Interviewer: What chemical problem does this site pose?

Designer: A nanobody has to cover exposed hydrophobic side chains on neighboring helices while accommodating the arginine-rich loop beside them. The target is a Tlde1 domain-containing protein from Brevundimonas. All structures and binding changes here are computed predictions, not measurements.

Interviewer: The target sequence is MRAPDARALQATLGSLGLYSGDLDGVWGPLSQAAFDALVEGFRRCRPAPRLNRSMGWSWDQSEGALYFDGRWVARGYSGRGEGRNNPAMEAVRGVGPIPAGRWRIGPPRTSTRTGPHIMDLTPIGHDAHGRSAFQIHGDNATGDASSGCIVLPRAYRERISGGAFSVLEVTP

The starting nanobody, our first baseline, is QLQLVESGGGLVQAGGSMRLSCAASGSIINYLMGWHRQAPGKQRELVAAILFGKTFYDDSVKGRFTISRDNTKNTVYLQMNSLKVEDTAVYYCARLDLTNLDDYYWGQGTQVTVSS

Structure prediction before any mutation:
Amino acid sequence: MRAPDARALQATLGSLGLYSGDLDGVWGPLSQAAFDALVEGFRRCRPAPRLNRSMGWSWDQSEGALYFDGRWVARGYSGRGEGRNNPAMEAVRGVGPIPAGRWRIGPPRTSTRTGPHIMDLTPIGHDAHGRSAFQIHGDNATGDASSGCIVLPRAYRERISGGAFSVLEVTP
Amino acid sequence: QLQLVESGGGLVQAGGSMRLSCAASGSIINYLMGWHRQAPGKQRELVAAILFGKTFYDDSVKGRFTISRDNTKNTVYLQMNSLKVEDTAVYYCARLDLTNLDDYYWGQGTQVTVSS
């Protein structure tokens, strides 16, 4: 495989959370394992045609609200203090809401720090202003559980993880 | 809405060759493209896949089938050589969106029948 093609594929597999190695165009065992994982997912696809266009999940930064195909689903929040649900502060580390853009929704897991049924969020095609460690997780007793993560009730987190869509569009 | 249209199937004698085409109504460049097949009474199985020049082949077709693509025509090909009766199946083109791994499209399929 040509090095530019290998580097493009490594970047793509990395954006999917399947590859954690260097984007160096050198196809090694980590690169191959990531590609094999993608292929295994493709092997398991069912023939279920999508007859209508679907937009999937979106998050309105200023409203603090989750939408599916443009329909309101749930209210939550992202960010804290003056940054809570405030798009103007999306670049402020530890304060602003999750930055606008596309995000890959990871599989559900339990975190000792943020609780049950959380999902990691990985930027697609942007760097989140250098901010990191974004998740969708549950609230705390005081309603201030976010330094940028999306906080949603468990039923809605389960609905997201139980569905067919793993991309979140965040908009102001 | 993306459409995938397969063509090139038909009847062929064992040992023969056939090329399937899959024309997409939109770009295929940044998508995992591939061919699945389903023989009568069997589960659908992945035959071959391609992304950025990297290919996958099921062991049953390795060395006999070649997947390729023409990005300017948004078309994926499956060249099938040394065909066997057990290659008889409906062949489906599929596209997987790499930004949402659950977002995939299928064509209607094209019948390949290999006679002895």

Numbering runs sequentially along each chain, with no antibody scheme. The first candidate changes nanobody Leu96 to Phe and Asp103 to Asn, in the CDR3 binding loop. What happens?

Designer: Leu96 rests on target Phe42, and Asp103 forms a salt bridge with target Arg50. The candidate scores about level with the baseline, which stays. Phe96 adds target Gly41, while Asn103 has no steady partner, so gains and losses may cancel.

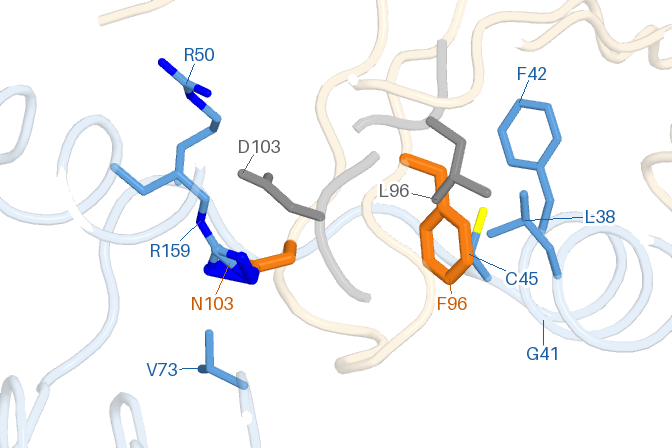
Leu96 to Phe and Asp103 to Asn near target Phe42 and Arg50, with old side chains gray, new ones orange and target residues blue. These views use one predicted model apiece and draw its polar contacts as dashes; a bond that most other predictions lack is treated as absent in the text.

Interviewer: What about Lys54 to Thr with Asp102 to Glu?

Designer: Lys54, in CDR2, lies against target Met1, Leu9, Trp27 and Phe35 and hydrogen-bonds to Gln32; Asp102, in CDR3, grazes target Arg50. The pair is predicted to weaken binding. No reliable binding geometry emerges, so contacts cannot explain why.

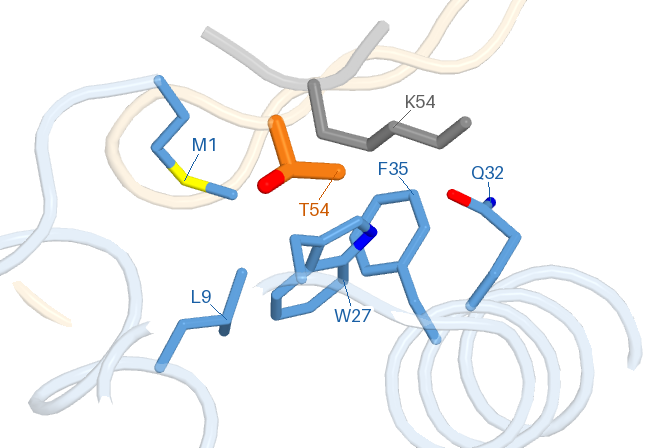
Lys54 to Thr, with target Trp27, Gln32 and Phe35.

Interviewer: And Leu32 to Tyr with Thr99 to Leu?

Designer: Leu32, in CDR1, sits against target Leu38 and Phe42, while Thr99 in CDR3 hardly meets the target. This is computed to be strongly unfavorable. Tyrosine may be too large there, but the modelled complex is too uncertain to tell.

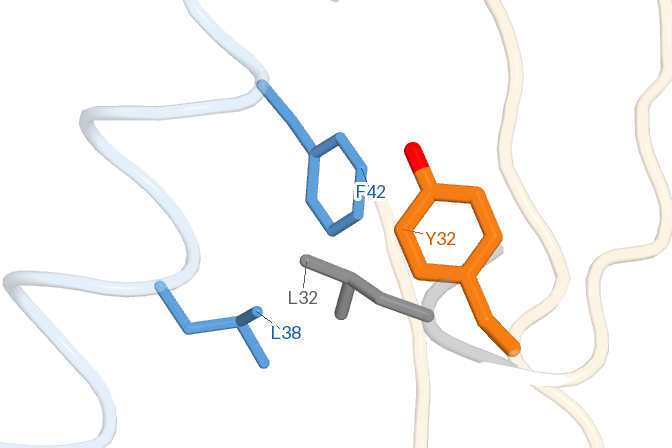
Leu32 to Tyr beside target Leu38 and Phe42.

Interviewer: How do Ala49 to Ile and Tyr104 to Ser fare?

Designer: Ala49, in CDR2, touches target Phe42. Tyr104, in CDR3, lies on target Cys45 and Arg46, hydrogen-bonding to the latter's backbone. Predicted binding is essentially unchanged, and neither mutation is kept. Ile49 adds target Val39 and Ser104 only brushes Cys45, possibly an even trade.

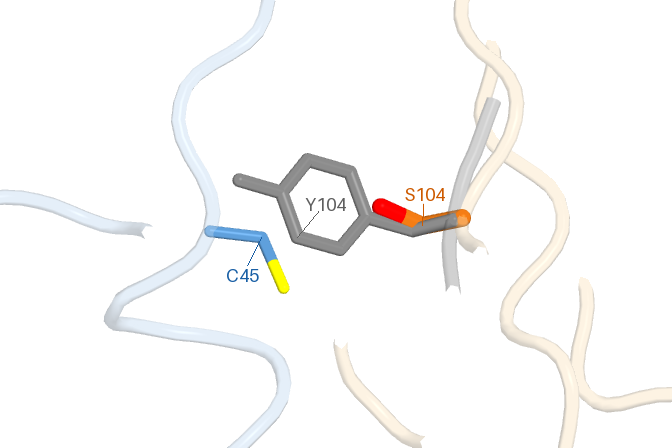
Tyr104 to Ser near target Cys45, with the old nanobody overlaid on the new pose.

Interviewer: What follows from Asn100 to Asp with Tyr104 to Ala?

Designer: Asn100, in CDR3, has no stable contact, and Tyr104 lies on target Cys45 and Arg46. The pair is expected to enhance affinity greatly and becomes the baseline. Asp100 remains unpartnered, and Ala104 touches only target Cys45. The contacts don't explain the gain; less bulk, or more negative charge facing a basic region, might contribute.

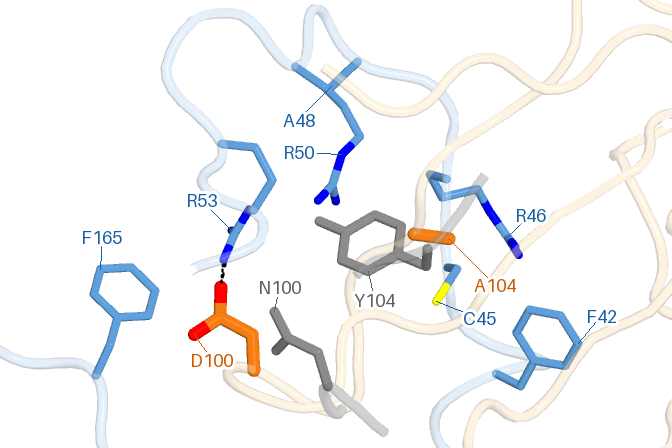
Tyr104 to Ala and Asn100 to Asp, with target Cys45, Arg46, Arg50 and Arg53.

Interviewer: From there, what about Leu32 to Pro and Asp103 to Tyr?

Designer: Leu32 meets target Leu38 and Phe42, and Asp103 now pairs with target Arg53. This candidate scores below the baseline. Pro32 keeps both partners, but Tyr103 trades the salt bridge for contact with target Ala48. Either the lost charge or proline's constrained backbone could be responsible.

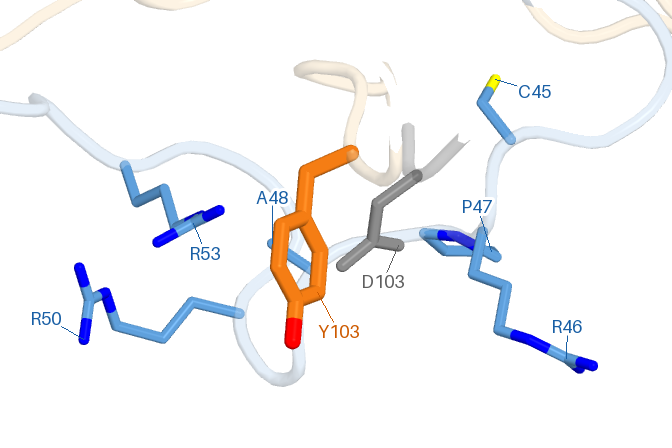
Asp103 to Tyr near target Ala48 and Arg53.

Interviewer: Suppose we change Lys54 to Arg and Leu96 to Phe?

Designer: Lys54 has its hydrophobic neighbors and its bond to target Gln32; Leu96 touches target Leu38 and Phe42. The result is computed to be roughly neutral, so the baseline stands. Arg54 keeps the packing without the hydrogen bond, while Phe96 adds target Gly41 and Cys45, perhaps compensating.

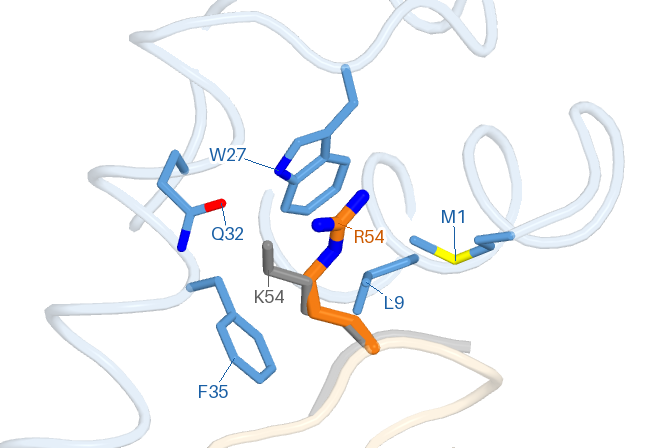
Lys54 to Arg near target Trp27 and Gln32, with the old nanobody overlaid on the new pose.

Interviewer: And Lys54 to Gly with Ala104 to Tyr?

Designer: Lys54 spans the patch around target Trp27, and Ala104 touches target Cys45. The candidate is far inferior by the score. Gly54 scarcely reaches the target, although Tyr104 hydrogen-bonds to the backbone of target Gly41 and Arg46. Uncovering the patch and restoring tyrosine's bulk may both cost something.

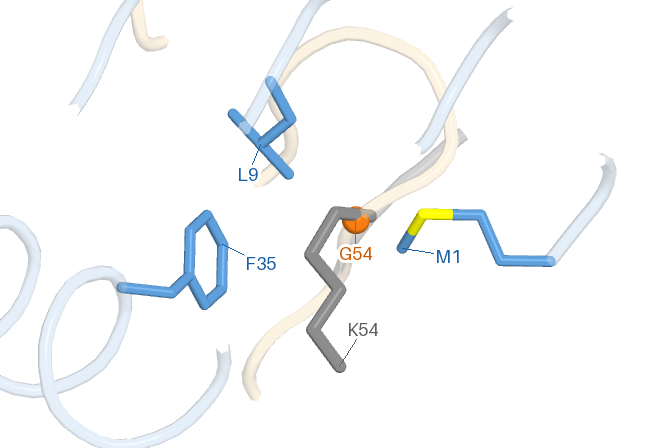
Lys54 to Gly near target Met1, Leu9 and Phe35, with the old nanobody overlaid on the new pose.

Interviewer: What about Phe52 to Leu with Leu96 to Phe?

Designer: Phe52, in CDR2, contacts target Asp5, Ala8 and Leu9; Leu96 contacts target Leu38 and Phe42. Together the mutations are predicted to strengthen binding, and both join the baseline. Leu52 keeps Ala8 and Leu9, while Phe96 covers Leu38, Gly41, Phe42 and Cys45. Phe96 brings no net gain in its earlier pairings, so the smaller Leu52 may help the nanobody settle, though neither mutation appears alone.

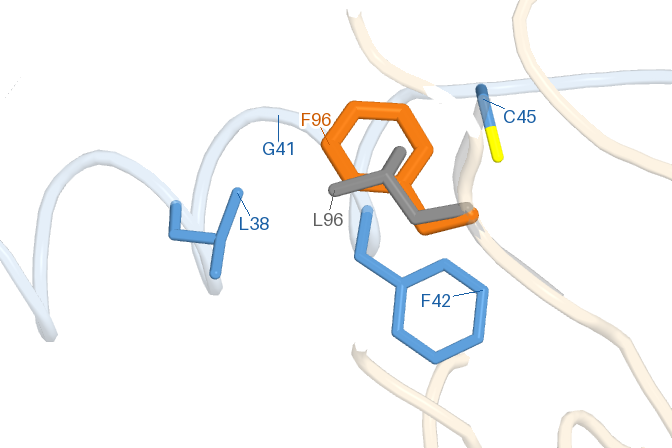
Leu96 to Phe against target Leu38, Gly41, Phe42 and Cys45, with the old nanobody overlaid on the new pose.

Interviewer: How do Thr55 to Trp and Phe56 to Leu compare with that?

Designer: In CDR2, Thr55 grazes target Phe35, and Phe56 lies on target Phe35 and Val39. The pair is expected to reduce affinity sharply. Trp55 gains no real contact, and Leu56 retains only Val39, suggesting that the lost contact between aromatic rings matters.

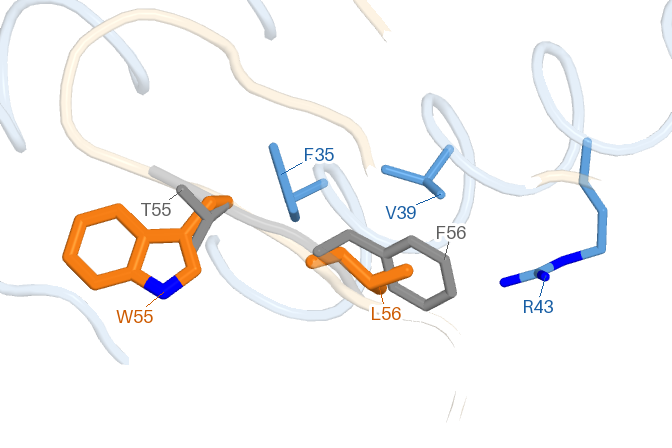
Phe56 to Leu and Thr55 to Trp near target Phe35 and Val39, with the old nanobody overlaid on the new pose.

Interviewer: What of Leu101 to Arg and Asp102 to Gly?

Designer: In this baseline, Leu101 touches target Phe68 and makes a backbone hydrogen bond to target Arg71, which also pairs with Asp102. The change is computed to be unfavorable. Arg101 ends up near target Arg46, and glycine cannot form the salt bridge, so charge is a plausible cause.

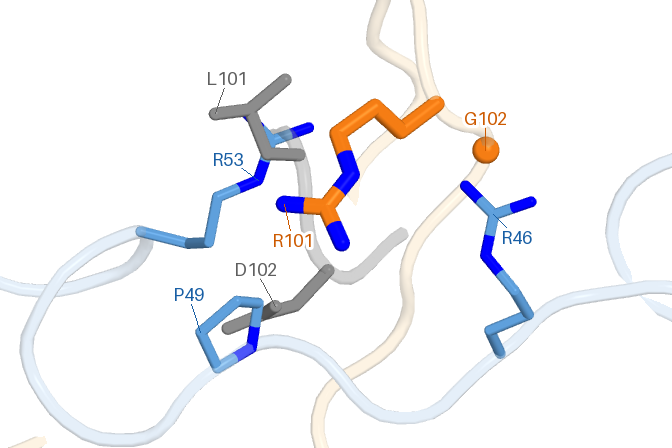
Leu101 to Arg and Asp102 to Gly near target Arg46 and Arg53, with the old nanobody overlaid on the new pose.

Interviewer: And Lys54 to Arg with Phe96 to Ala?

Designer: Lys54 touches target Leu9, Trp27 and Phe35 and bonds to Gln32; Phe96 reaches from target Leu38 to Cys45. This scores far below the baseline. Arg54 loses Leu9 and Gln32, and Ala96 keeps only Phe42. Since Arg54 is tolerated earlier alongside Phe96, the missing ring seems the likelier cause.

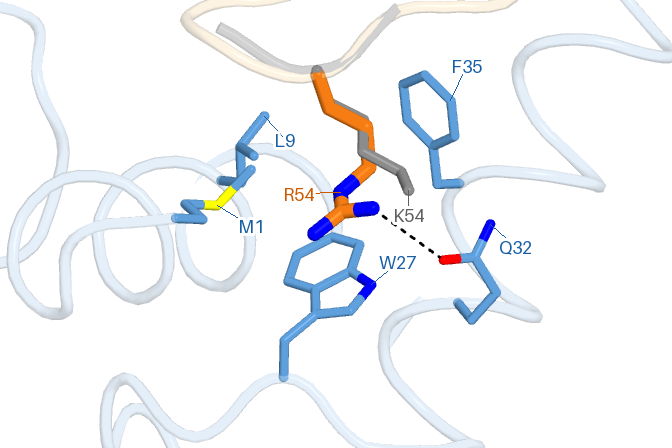
Lys54 to Arg near target Leu9, Trp27 and Gln32, with the old nanobody overlaid on the new pose.

Interviewer: What happens with Gly34 to Ile and Leu98 to Trp?

Designer: Gly34, in CDR1, just brushes target Phe42. Leu98, in CDR3, nestles against target Leu16, Leu18 and Tyr156, with a backbone hydrogen bond to Arg159. Binding is predicted to weaken greatly. Ile34 meets Phe42 and Trp98 moves toward target Leu9 and Thr12, but nanobody Leu32 and His36 lose packing. The added bulk probably displaces existing contacts.

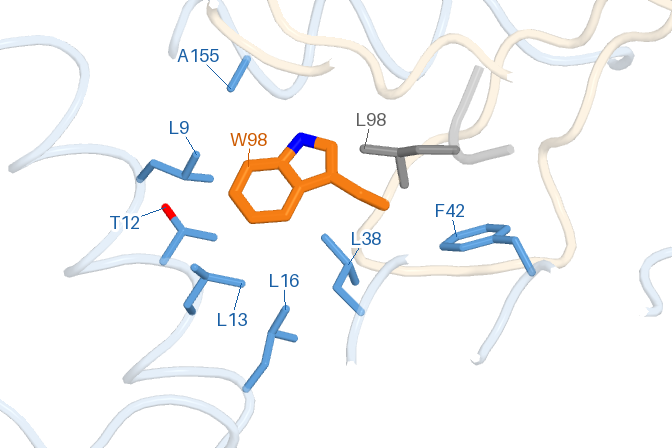
Leu98 to Trp among target Leu9, Thr12, Leu16 and Leu38.

Interviewer: How about Leu52 to Val with Phe96 to Tyr?

Designer: Leu52 touches target Ala8 and Leu9, and Phe96 covers the surface around target Phe42. The candidate is inferior by the score. Val52 exchanges Ala8 for target Asp5, Tyr96 keeps the same partners, and nanobody Leu98 loses its backbone bond. Valine's shorter reach or a poorly accommodated hydroxyl could explain it.

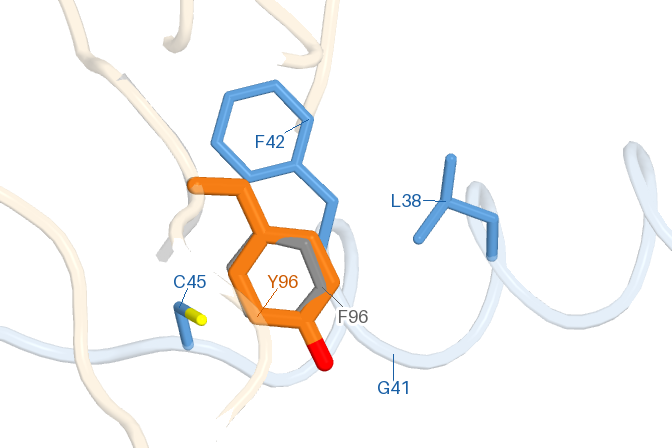
Phe96 to Tyr near target Phe42 and Cys45, with the old nanobody overlaid on the new pose.

Interviewer: And Leu51 to His with Phe56 to Ile?

Designer: Leu51, in CDR2, rests on target Leu9 and Thr12, and Phe56 on target Phe35 and Val39. These mutations are expected to reduce affinity. His51 swaps Thr12 for Phe35, while Ile56 holds only Val39, as leucine does there. That again hints at a need for the ring, though histidine's polarity may also count.

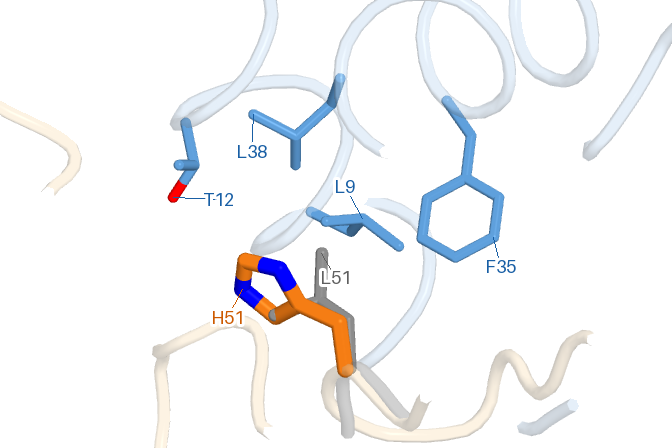
Leu51 to His near target Leu9, Thr12 and Phe35, with the old nanobody overlaid on the new pose.

Interviewer: What do Leu52 to Ser and Lys54 to Gly do?

Designer: Leu52 covers target Ala8 and Leu9, while Lys54 lies by target Trp27 and bonds to Gln32. The pair scores below the baseline. Ser52 retains only Leu9, and Gly54 makes just glancing contacts, probably leaving hydrophobic surface exposed.

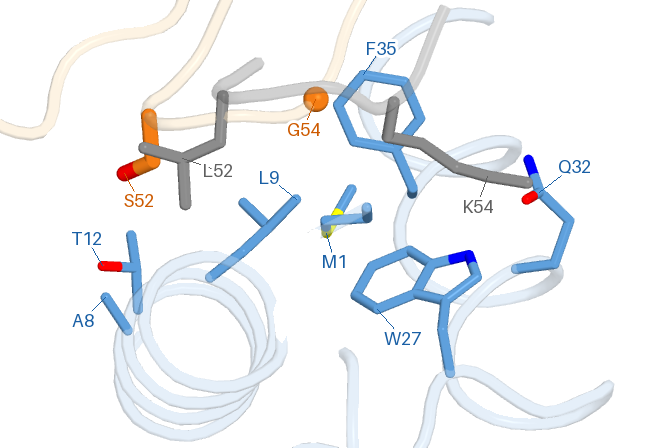
Lys54 to Gly and Leu52 to Ser, with target Ala8, Leu9, Trp27 and Gln32.

Interviewer: What about Leu32 to Ala and Asp103 to Gln?

Designer: Leu32 touches target Leu38, Val39 and Phe42, and Asp103 now pairs with target Arg159. This is computed to be highly unfavorable. Ala32 merely skims Phe42, and Gln103 rests on target Ala48. New polar contacts form elsewhere as the nanobody shifts, but apparently cannot replace the lost packing and charge.

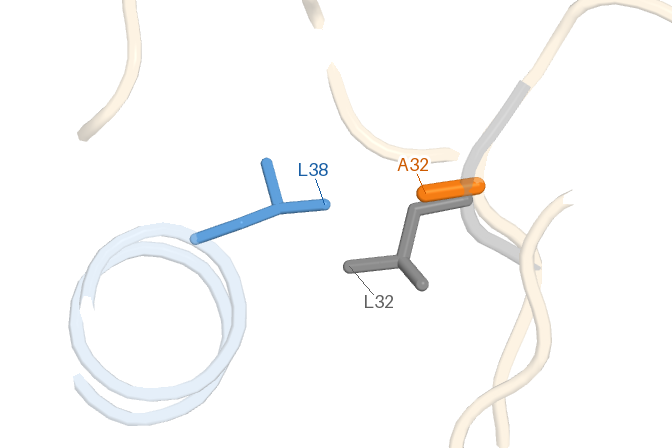
Leu32 to Ala near target Leu38, with the old nanobody overlaid on the new pose.

Interviewer: And Leu51 to Phe with Asp102 to Glu?

Designer: Leu51 contacts target Leu9 and Thr12, and Asp102 pairs with target Arg71. The combination is predicted to weaken binding. Phe51 adds target Leu38 and Glu102 switches to target Arg46, while nanobody Leu32 and Phe56 lose some packing. The larger side chains may nudge the interface out of register.

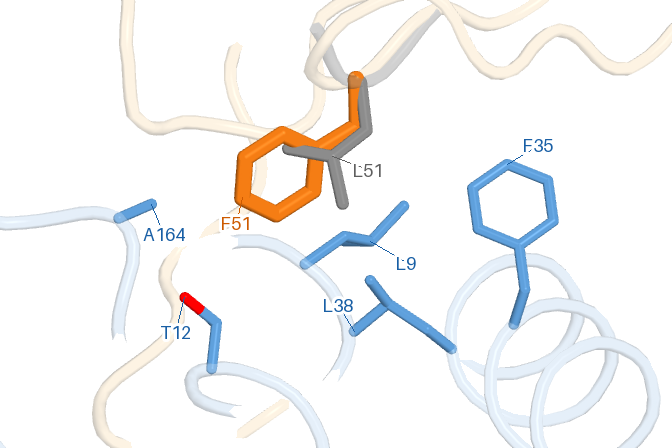
Leu51 to Phe near target Leu9, Thr12 and Leu38, with the old nanobody overlaid on the new pose.

Interviewer: Which design comes out best overall?

Designer: The one carrying Phe52 to Leu, Leu96 to Phe, Asn100 to Asp and Tyr104 to Ala. It scores far above the start, and its interface is confidently predicted.

Its sequence is QLQLVESGGGLVQAGGSMRLSCAASGSIINYLMGWHRQAPGKQRELVAAILLGKTFYDDSVKGRFTISRDNTKNTVYLQMNSLKVEDTAVYYCARFDLTDLDDAYWGQGTQVTVSS

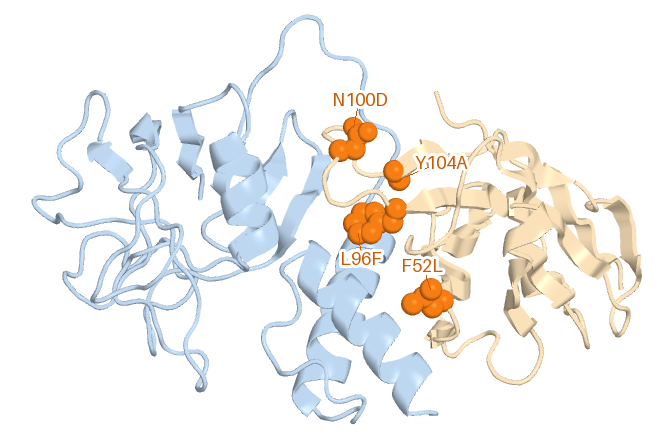
The final complex, with the target pale blue, the nanobody pale orange and side chains that differ from the start as orange spheres.

Interviewer: So what does this target want from a binder?

Designer: The predictions favor a hydrophobic cradle around target Phe42, built from nanobody Leu32, Ala49, Ala94 and Phe96 with framework His36 and Leu46. Beside it, framework Arg44 and Trp106 hold the target loop around Pro47. In CDR2, they favor leucines at 51 and 52 against target Leu9, an aromatic ring at 56 against target Phe35, and lysine at 54, whose long hydrocarbon stem can pack while its tip bonds to target Gln32. In CDR3, they favor leucines at 98 and 101, aspartates at 102 and 103 facing target arginines, and a small Ala104 together with Asp100.

Because the mutations come in pairs, each individual preference is an inference. The predictions argue against cutting positions 32, 54 or 96 down to tiny side chains, crowding 32, 34, 51 or 98, and making CDR3 more positive. Extra contact at one position is of doubtful value when it displaces packing elsewhere.